# Side-chain recognition between a minibinder and polyamine-modulated factor 1

The starting design is a helical minibinder of 94 residues that lays its second, third and fourth helices against a largely helical surface of polyamine-modulated factor 1. Nonpolar side chains form most of the interface, accompanied by salt bridges. All structures and effects are computed, with outcomes judged from interface scores rather than experiment.

Target sequence: MEAEAVPSTSGVSSGSEQPGAAETPGRLLIFNTLVDKFLEGLVDAGSYQRFARCYKKFYKLQPELTRGIYDQFVAQLHSSIKAEIQEIKEEGNLEALLDSLDKMEKEATTETEIPW

Starting design: MSSEELRRRLRERLRRAAEDPNITLSEYIREVLLVMVEAAKGMSKEEIVEFFVEIMADDVGEVLIRSGGSPEEGEELKRRKLREWKKAMRELMQ

Computed backbone of the complex, before any changes:
Amino acid sequence: MEAEAVPSTSGVSSGSEQPGAAETPGRLLIFNTLVDKFLEGLVDAGSYQRFARCYKKFYKLQPELTRGIYDQFVAQLHSSIKAEIQEIKEEGNLEALLDSLDKMEKEATTETEIPW
Amino acid sequence: MSSEELRRRLRERLRRAAEDPNITLSEYIREVLLVMVEAAKGMSKEEIVEFFVEIMADDVGEVLIRSGGSPEEGEELKRRKLREWKKAMRELMQ
């Protein structure tokens, strides 16, 4: 499961010579990118330094166990959120929905010019 | 429904979820994802990005505060993530 780093690398200067709308990111890519950044931000906000400070008594008594609990908490949080994301994608047919909205938007701009 | 009214209703939905004392973080994240789906039906791609970057920045700032950080630290994280994510998403959208 390689990250989609190639698009970000090849797209560094994409604004100046991007071909037509075919290279415009779709709603699904936008959605996935936002979710990934959100998860990273949540983990950043709940760092081990703050976790250990909030559980200071336990940390001083059993620092190895405190780290283990933190690591387990982060792993459980990450796994739980990933499972929720997958369920939403599957149960709502999210990929098909977002693709359909992209197609409707594309057809509206090419077939019928909305005022403007 | 106007995109401004949709934004107001979706922010209200998330605010009610965040105020629920029994809500877990994963349940709150599910609400955020469902709100993103609803926004996708009524907003442009650019509006979606702007709307959610703001919500996500608010949320990480609040998580920091609830994890024992000061209000100042929460505001600083919020501002930093907002700036970083706006830049990254604008680069993606271009």

Each candidate is made from the working design, the best so far, and compared with it. Target residues are identified as such; all others belong to the binder.

## 1. Positions 89 and 93

Valine in place of Met89 and alanine in place of Met93 are together predicted to be neutral. On helix 4, Val89 keeps target Leu34 and exchanges target Thr33 for Pro25, while Ala93 loses target Ile30. Val49 now meets that isoleucine, perhaps compensating. The starting design is retained.

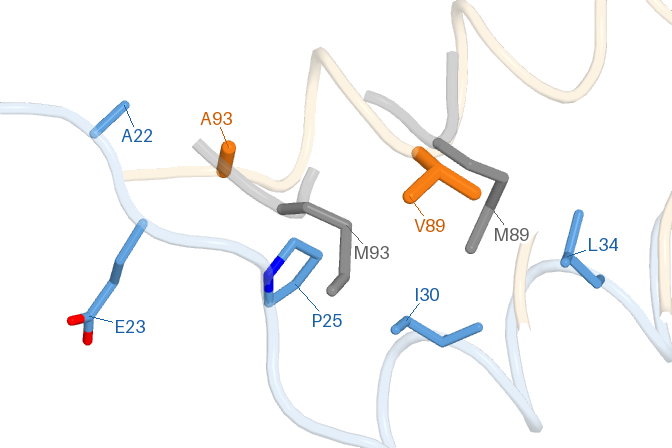
Val89 and Ala93 (orange) replace methionines (gray) near target Pro25, Ile30 and Leu34 (blue). Here and below, any dashes link polar atoms that lie close in one sampled model; the text counts only contacts that most of the models share.

## 2. Positions 56 and 60

With valine in place of Met56 and tryptophan in place of Val60, predicted affinity falls. Met56 reaches from helix 3 to target Leu34, Lys37 and Phe38, whereas the shorter valine finds no lasting partner. Trp60, for all its bulk, meets the same residues as Val60. Either lost reach or crowding could be responsible, and neither substitution is kept.

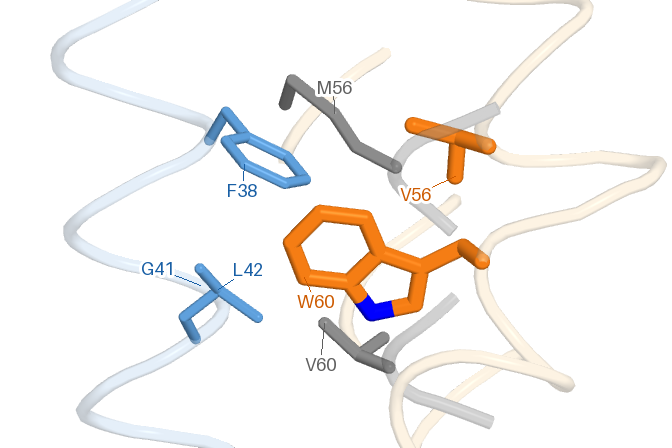
Trp60 and Val56 replace valine and methionine near target Phe38, Gly41 and Leu42.

## 3. Positions 36 and 52

Leucine in place of both Met36 and Phe52 is predicted to be beneficial. Leu52 preserves helix 3's contact with target Leu34, while Leu36 on helix 2 only grazes target Phe31, against which methionine rested. Nearby, Leu33 gains target Phe38 and binder Leu34 gains target Ile88, suggesting that the more compact pair lets helix 2 settle differently. This candidate becomes the working design.

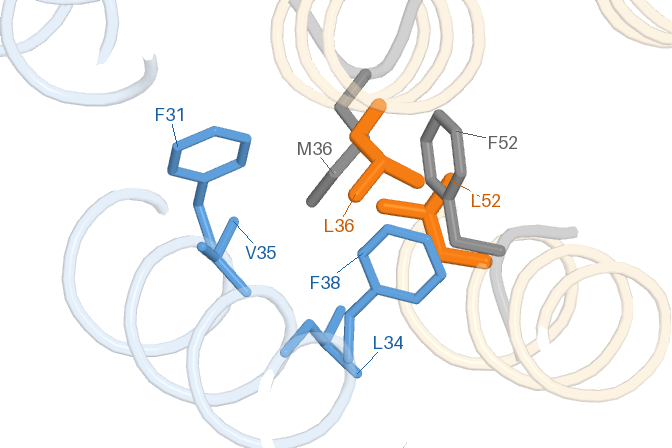
Leu36 and Leu52 replace methionine and phenylalanine near target Phe31, Leu34, Val35 and Phe38.

## 4. Positions 30 and 92

A candidate with isoleucine in place of Arg30 and alanine in place of Leu92 is inferior by the score. On helix 2, Ile30 still touches target Glu84 but cannot form arginine's salt bridge. On helix 4, alanine gives up nearly all of leucine's contact with target Pro25, Ile30 and Thr33. Either loss may matter, and the pair is dropped.

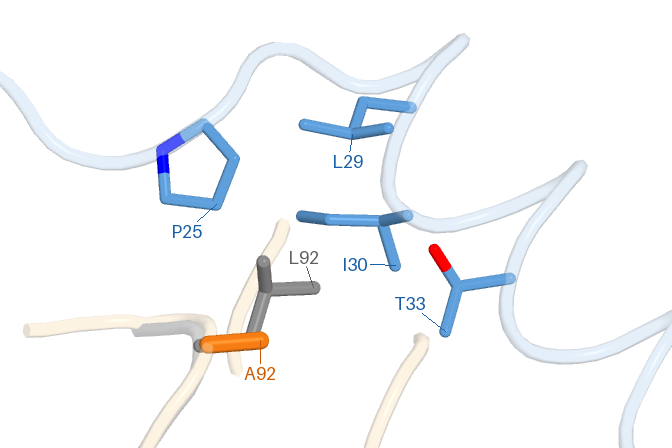
Alanine replaces Leu92 near target Pro25, Leu29, Ile30 and Thr33.

## 5. Positions 45 and 73

Predicted affinity falls sharply with glutamine in place of Lys45 and threonine in place of Glu73. From helix 3, lysine hydrogen-bonds to the backbone of target Pro25, lies along target Gly26, Arg27 and Ile30, and pairs with target Asp102. The shorter, uncharged glutamine retains only the Ile30 contact and a hydrogen bond to Asp102. Thr73 on helix 4 forfeits only marginal contacts, so losing lysine is the likelier cause. Both substitutions are discarded.

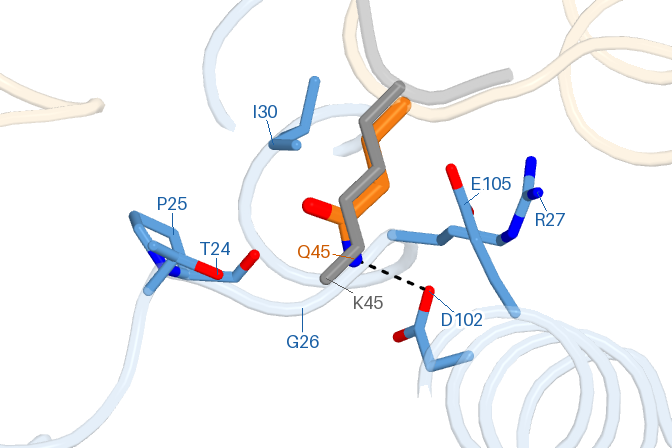
Glutamine replaces Lys45 near target Pro25, Gly26, Arg27, Ile30 and Asp102.

## 6. Positions 34 and 49

With tyrosine in place of binder Leu34 and methionine in place of Val49, the candidate is predicted to bind worse. Tyrosine on helix 2 loses leucine's aliphatic contact with target Ile88, and the bridge from Lys45 to target Asp102 disappears. Met49 on helix 3 engages target Ile30 more fully, apparently without offsetting these losses. The working design stands.

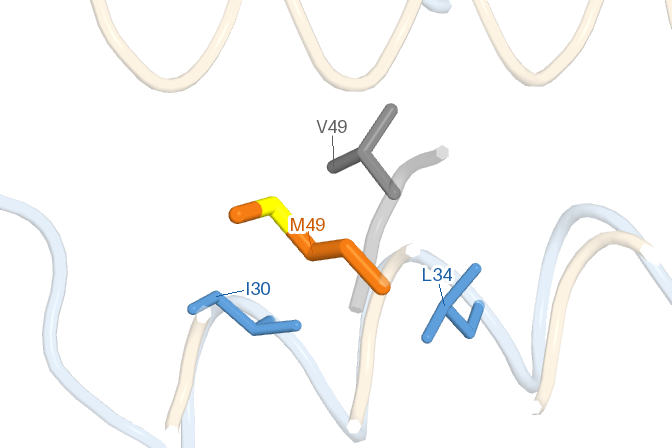
Methionine replaces Val49 near target Ile30 and Leu34.

## 7. Positions 36 and 48

Glutamine in place of Leu36 and threonine in place of Ile48 leave predicted affinity about level. Both original side chains only skim the target. Gln36 rests against target Phe31, while Thr48 on helix 3 has no persistent partner. Such light contacts may explain why polar groups are tolerated, although neither is adopted.

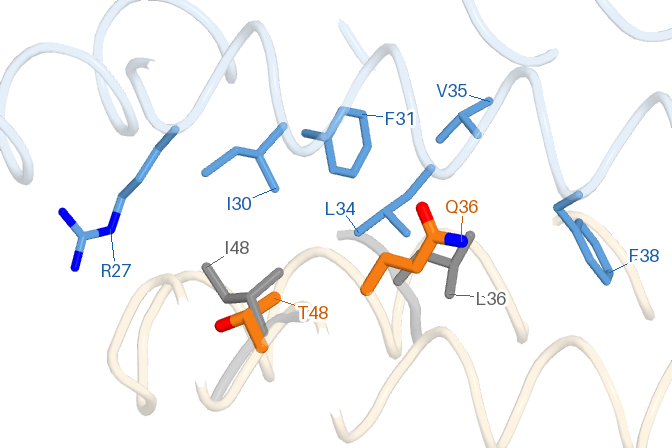
Gln36 and Thr48 replace leucine and isoleucine near target Arg27, Ile30, Phe31 and Val35.

## 8. Positions 32 and 92

Methionine in place of Val32, with valine in place of Leu92, is predicted to be neutral. Met32 preserves helix 2's contact with target Phe38. Val92 loses target Ile30 and Thr33 but stays against target Pro25, which may supply enough nonpolar contact. The working design is unchanged.

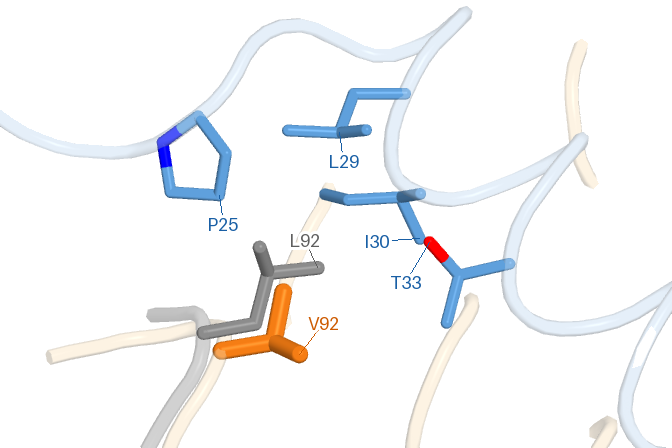
Valine replaces Leu92 near target Pro25, Leu29, Ile30 and Thr33.

## 9. Positions 59 and 77

The score hardly responds to tyrosine in place of Asp59 and asparagine in place of Leu77. On helix 3, the ring keeps target Phe38 and adds target Leu42; on helix 4, asparagine loses target Asp44 and Ala45. Gain and loss may cancel, or both may be minor. Neither substitution is carried forward.

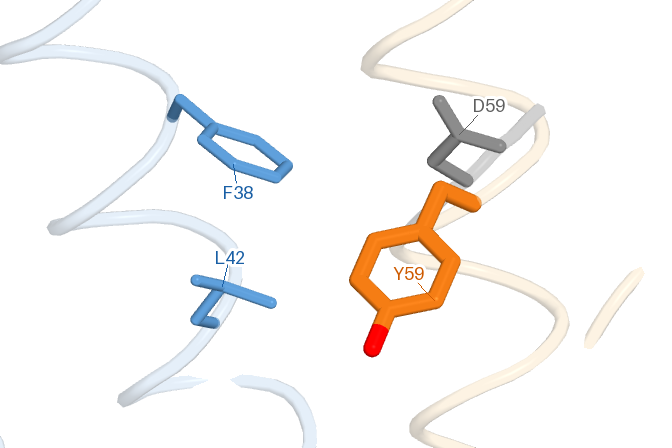
Tyrosine replaces Asp59 near target Phe38 and Leu42.

## 10. Positions 67 and 92

Predicted affinity rises with leucine in place of Ser67 and phenylalanine in place of Leu92. Phe92 keeps target Pro25 and Ile30 and trades target Thr33 for Leu29, giving its ring a wholly nonpolar set of partners. Leu67 on helix 3 only brushes target Ala45, Gly46 and Cys54, where serine sat against Gly46. The ring offers the readier explanation, though its effect is not isolated. Both enter the working design.

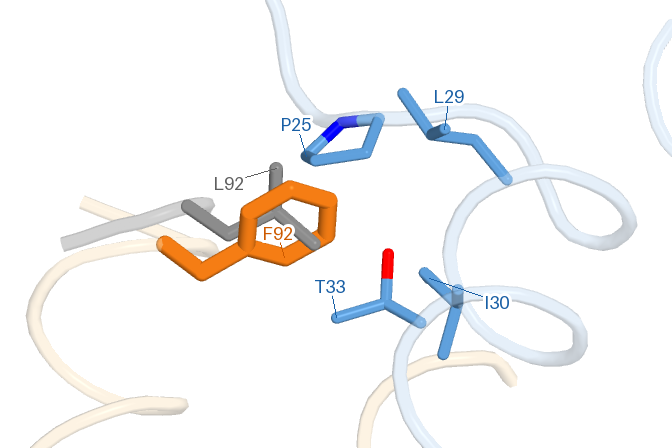
Phenylalanine replaces Leu92 near target Pro25, Leu29, Ile30 and Thr33.

## 11. Positions 37 and 44

Leucine in place of Val37, with asparagine in place of Ser44, is predicted to be deleterious. Valine on helix 2 fits among target Phe31, Ile88 and Leu94; leucine retains only Leu94, suggesting a poorer match of shape. Loop position 44 grazes target Arg27 before and after. The candidate is set aside.

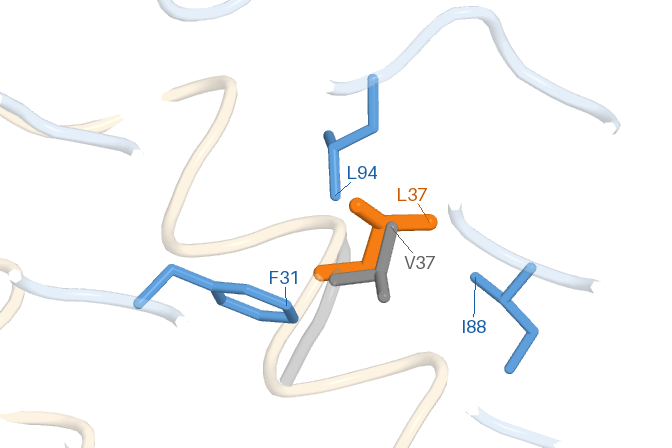
Leucine replaces Val37 near target Phe31, Ile88 and Leu94.

## 12. Positions 44 and 63

Asparagine in place of Ser44, now with alanine in place of Val63, is predicted to be neutral. Alanine loosens helix 3's contact with target Leu42 and Ala45 at little apparent cost, and Asn44 again skims target Arg27. Its tolerance here points to Leu37 as the liability in the previous candidate. Neither substitution is kept.

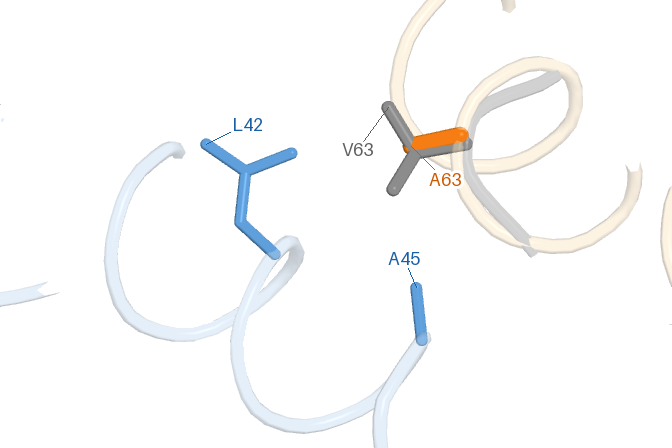
Alanine replaces Val63 near target Leu42 and Ala45.

## 13. Positions 26 and 59

With methionine in place of Ser26 and alanine in place of Asp59, the candidate is superior by the score. Serine has no stable partner, whereas the long, flexible methionine reaches from helix 2 to target Leu77, Ser80 and Ile81. Ala59 sets a methyl group against target Phe38, which aspartate only brushes in the working design. Both plausibly improve nonpolar burial, and both are adopted.

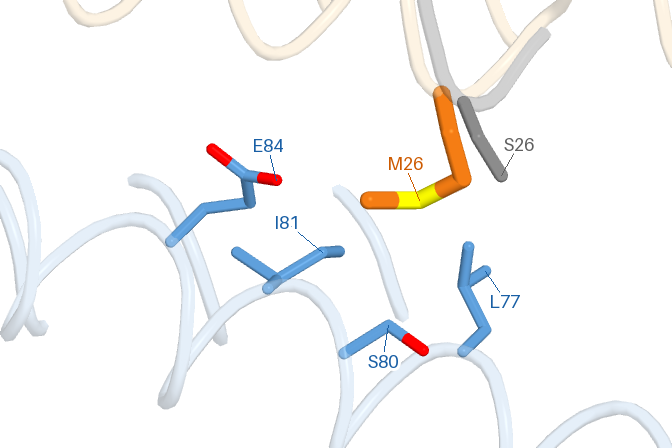
Methionine replaces Ser26 near target Leu77, Ser80, Ile81 and Glu84.

## 14. Positions 34 and 61

Glutamate in place of binder Leu34 and alanine in place of Gly61 scarcely alter predicted affinity. Glu34 withdraws somewhat from target Ile88, but Arg30 picks up that contact and a salt bridge to target Glu87, possibly compensating. Position 61 on helix 3 has no regular partner in either form. The working design stays.

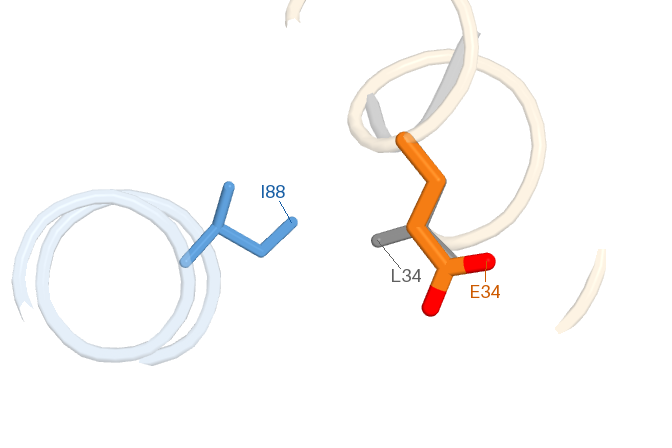
Glutamate replaces binder Leu34 near target Ile88.

## 15. Positions 49 and 81

Alanine in place of Val49 and methionine in place of Lys81 give a roughly equivalent score. Position 49 remains in light contact with target Ile30 and Leu34. Uncharged Met81 on helix 4 loses the salt bridge to target Asp44, but neighboring Arg80 takes it over, which may mask the loss. The pair is not retained.

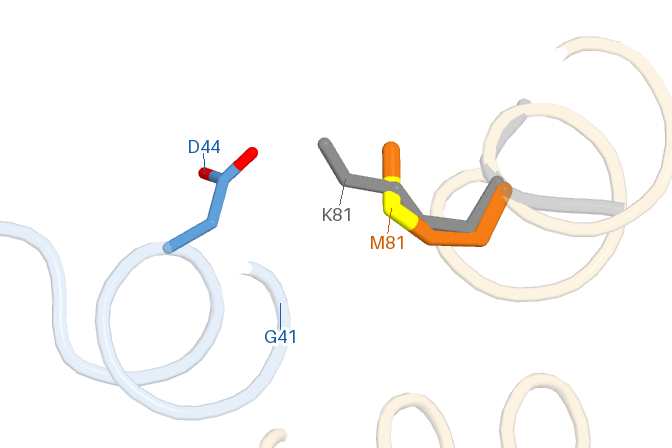
Methionine replaces Lys81 near target Gly41 and Asp44.

## 16. Positions 56 and 73

With tryptophan in place of Met56 and tyrosine in place of Glu73, the candidate is predicted to bind far worse. Trp56 keeps target Leu34 and Phe38 and adds target Val35, yet Val37, Ala40 and Lys41 lose target Ile88, Phe31 and Leu94, respectively. The rigid indole may be displacing helix 2. Tyr73 also loses the salt bridge that Glu73 now makes with target Arg53, so the cause may be shared. Both are rejected.

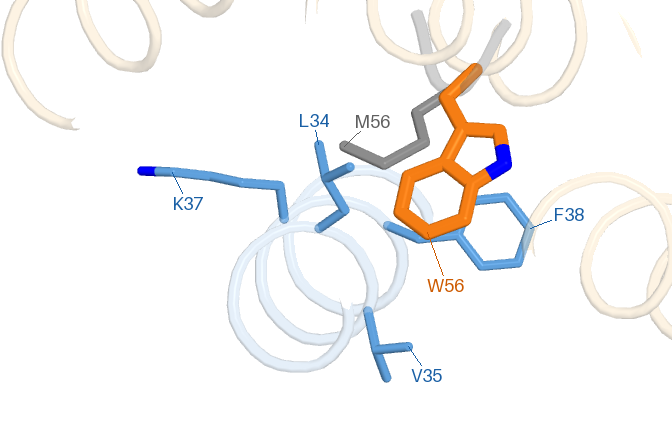
Tryptophan replaces Met56 near target Leu34, Val35 and Phe38.

## The resulting design and the target's preferences

Candidate 13 is the best overall and is far superior to the start by the score. It carries Met26, Leu36, Leu52, Ala59, Leu67 and Phe92, and its interface is predicted with confidence.

Final design: MSSEELRRRLRERLRRAAEDPNITLMEYIREVLLVLVEAAKGMSKEEIVEFLVEIMADAVGEVLIRLGGSPEEGEELKRRKLREWKKAMREFMQ

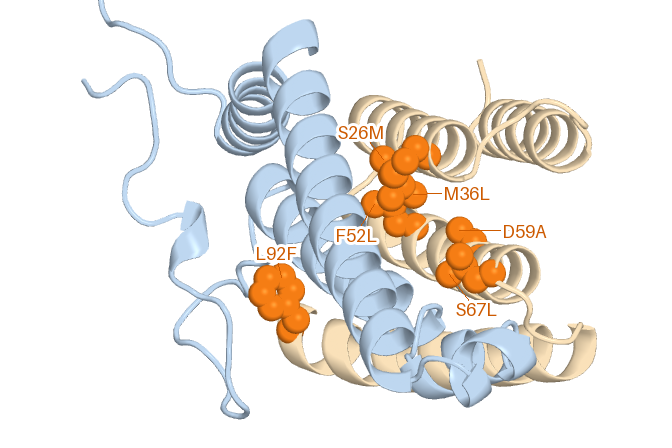
The final complex shows the target in pale blue, the binder in pale orange and side chains differing from the start as orange spheres.

The predictions favor a broad nonpolar face with closely matched side-chain sizes. At its center, flexible Met56 and compact Leu52, Ala59 and Val60 cover the stretch from target Leu34 to Leu42, while Leu33 and Val37 meet target Ile88 and its neighbors. Leucine at 36 is favored in combination with Leu52. Toward the edges, methionine at 26 reaches target Leu77 and Ile81, leucine at 67 meets target Phe73, and phenylalanine at 92 covers target Pro25, Leu29 and Ile30, although each gain belongs to a pair of substitutions.

Among polar residues, the predictions most support lysine at 45, beside the target's Pro25 loop, and more tentatively arginine at 30 and glutamate at 73. Positions 32, 48, 49, 63, 77 and 81 appear tolerant of some change. With the same caution about pairs, the models disfavor glutamine at 45, valine or tryptophan at 56, alanine at 92, and added bulk at 34, 37 or 60.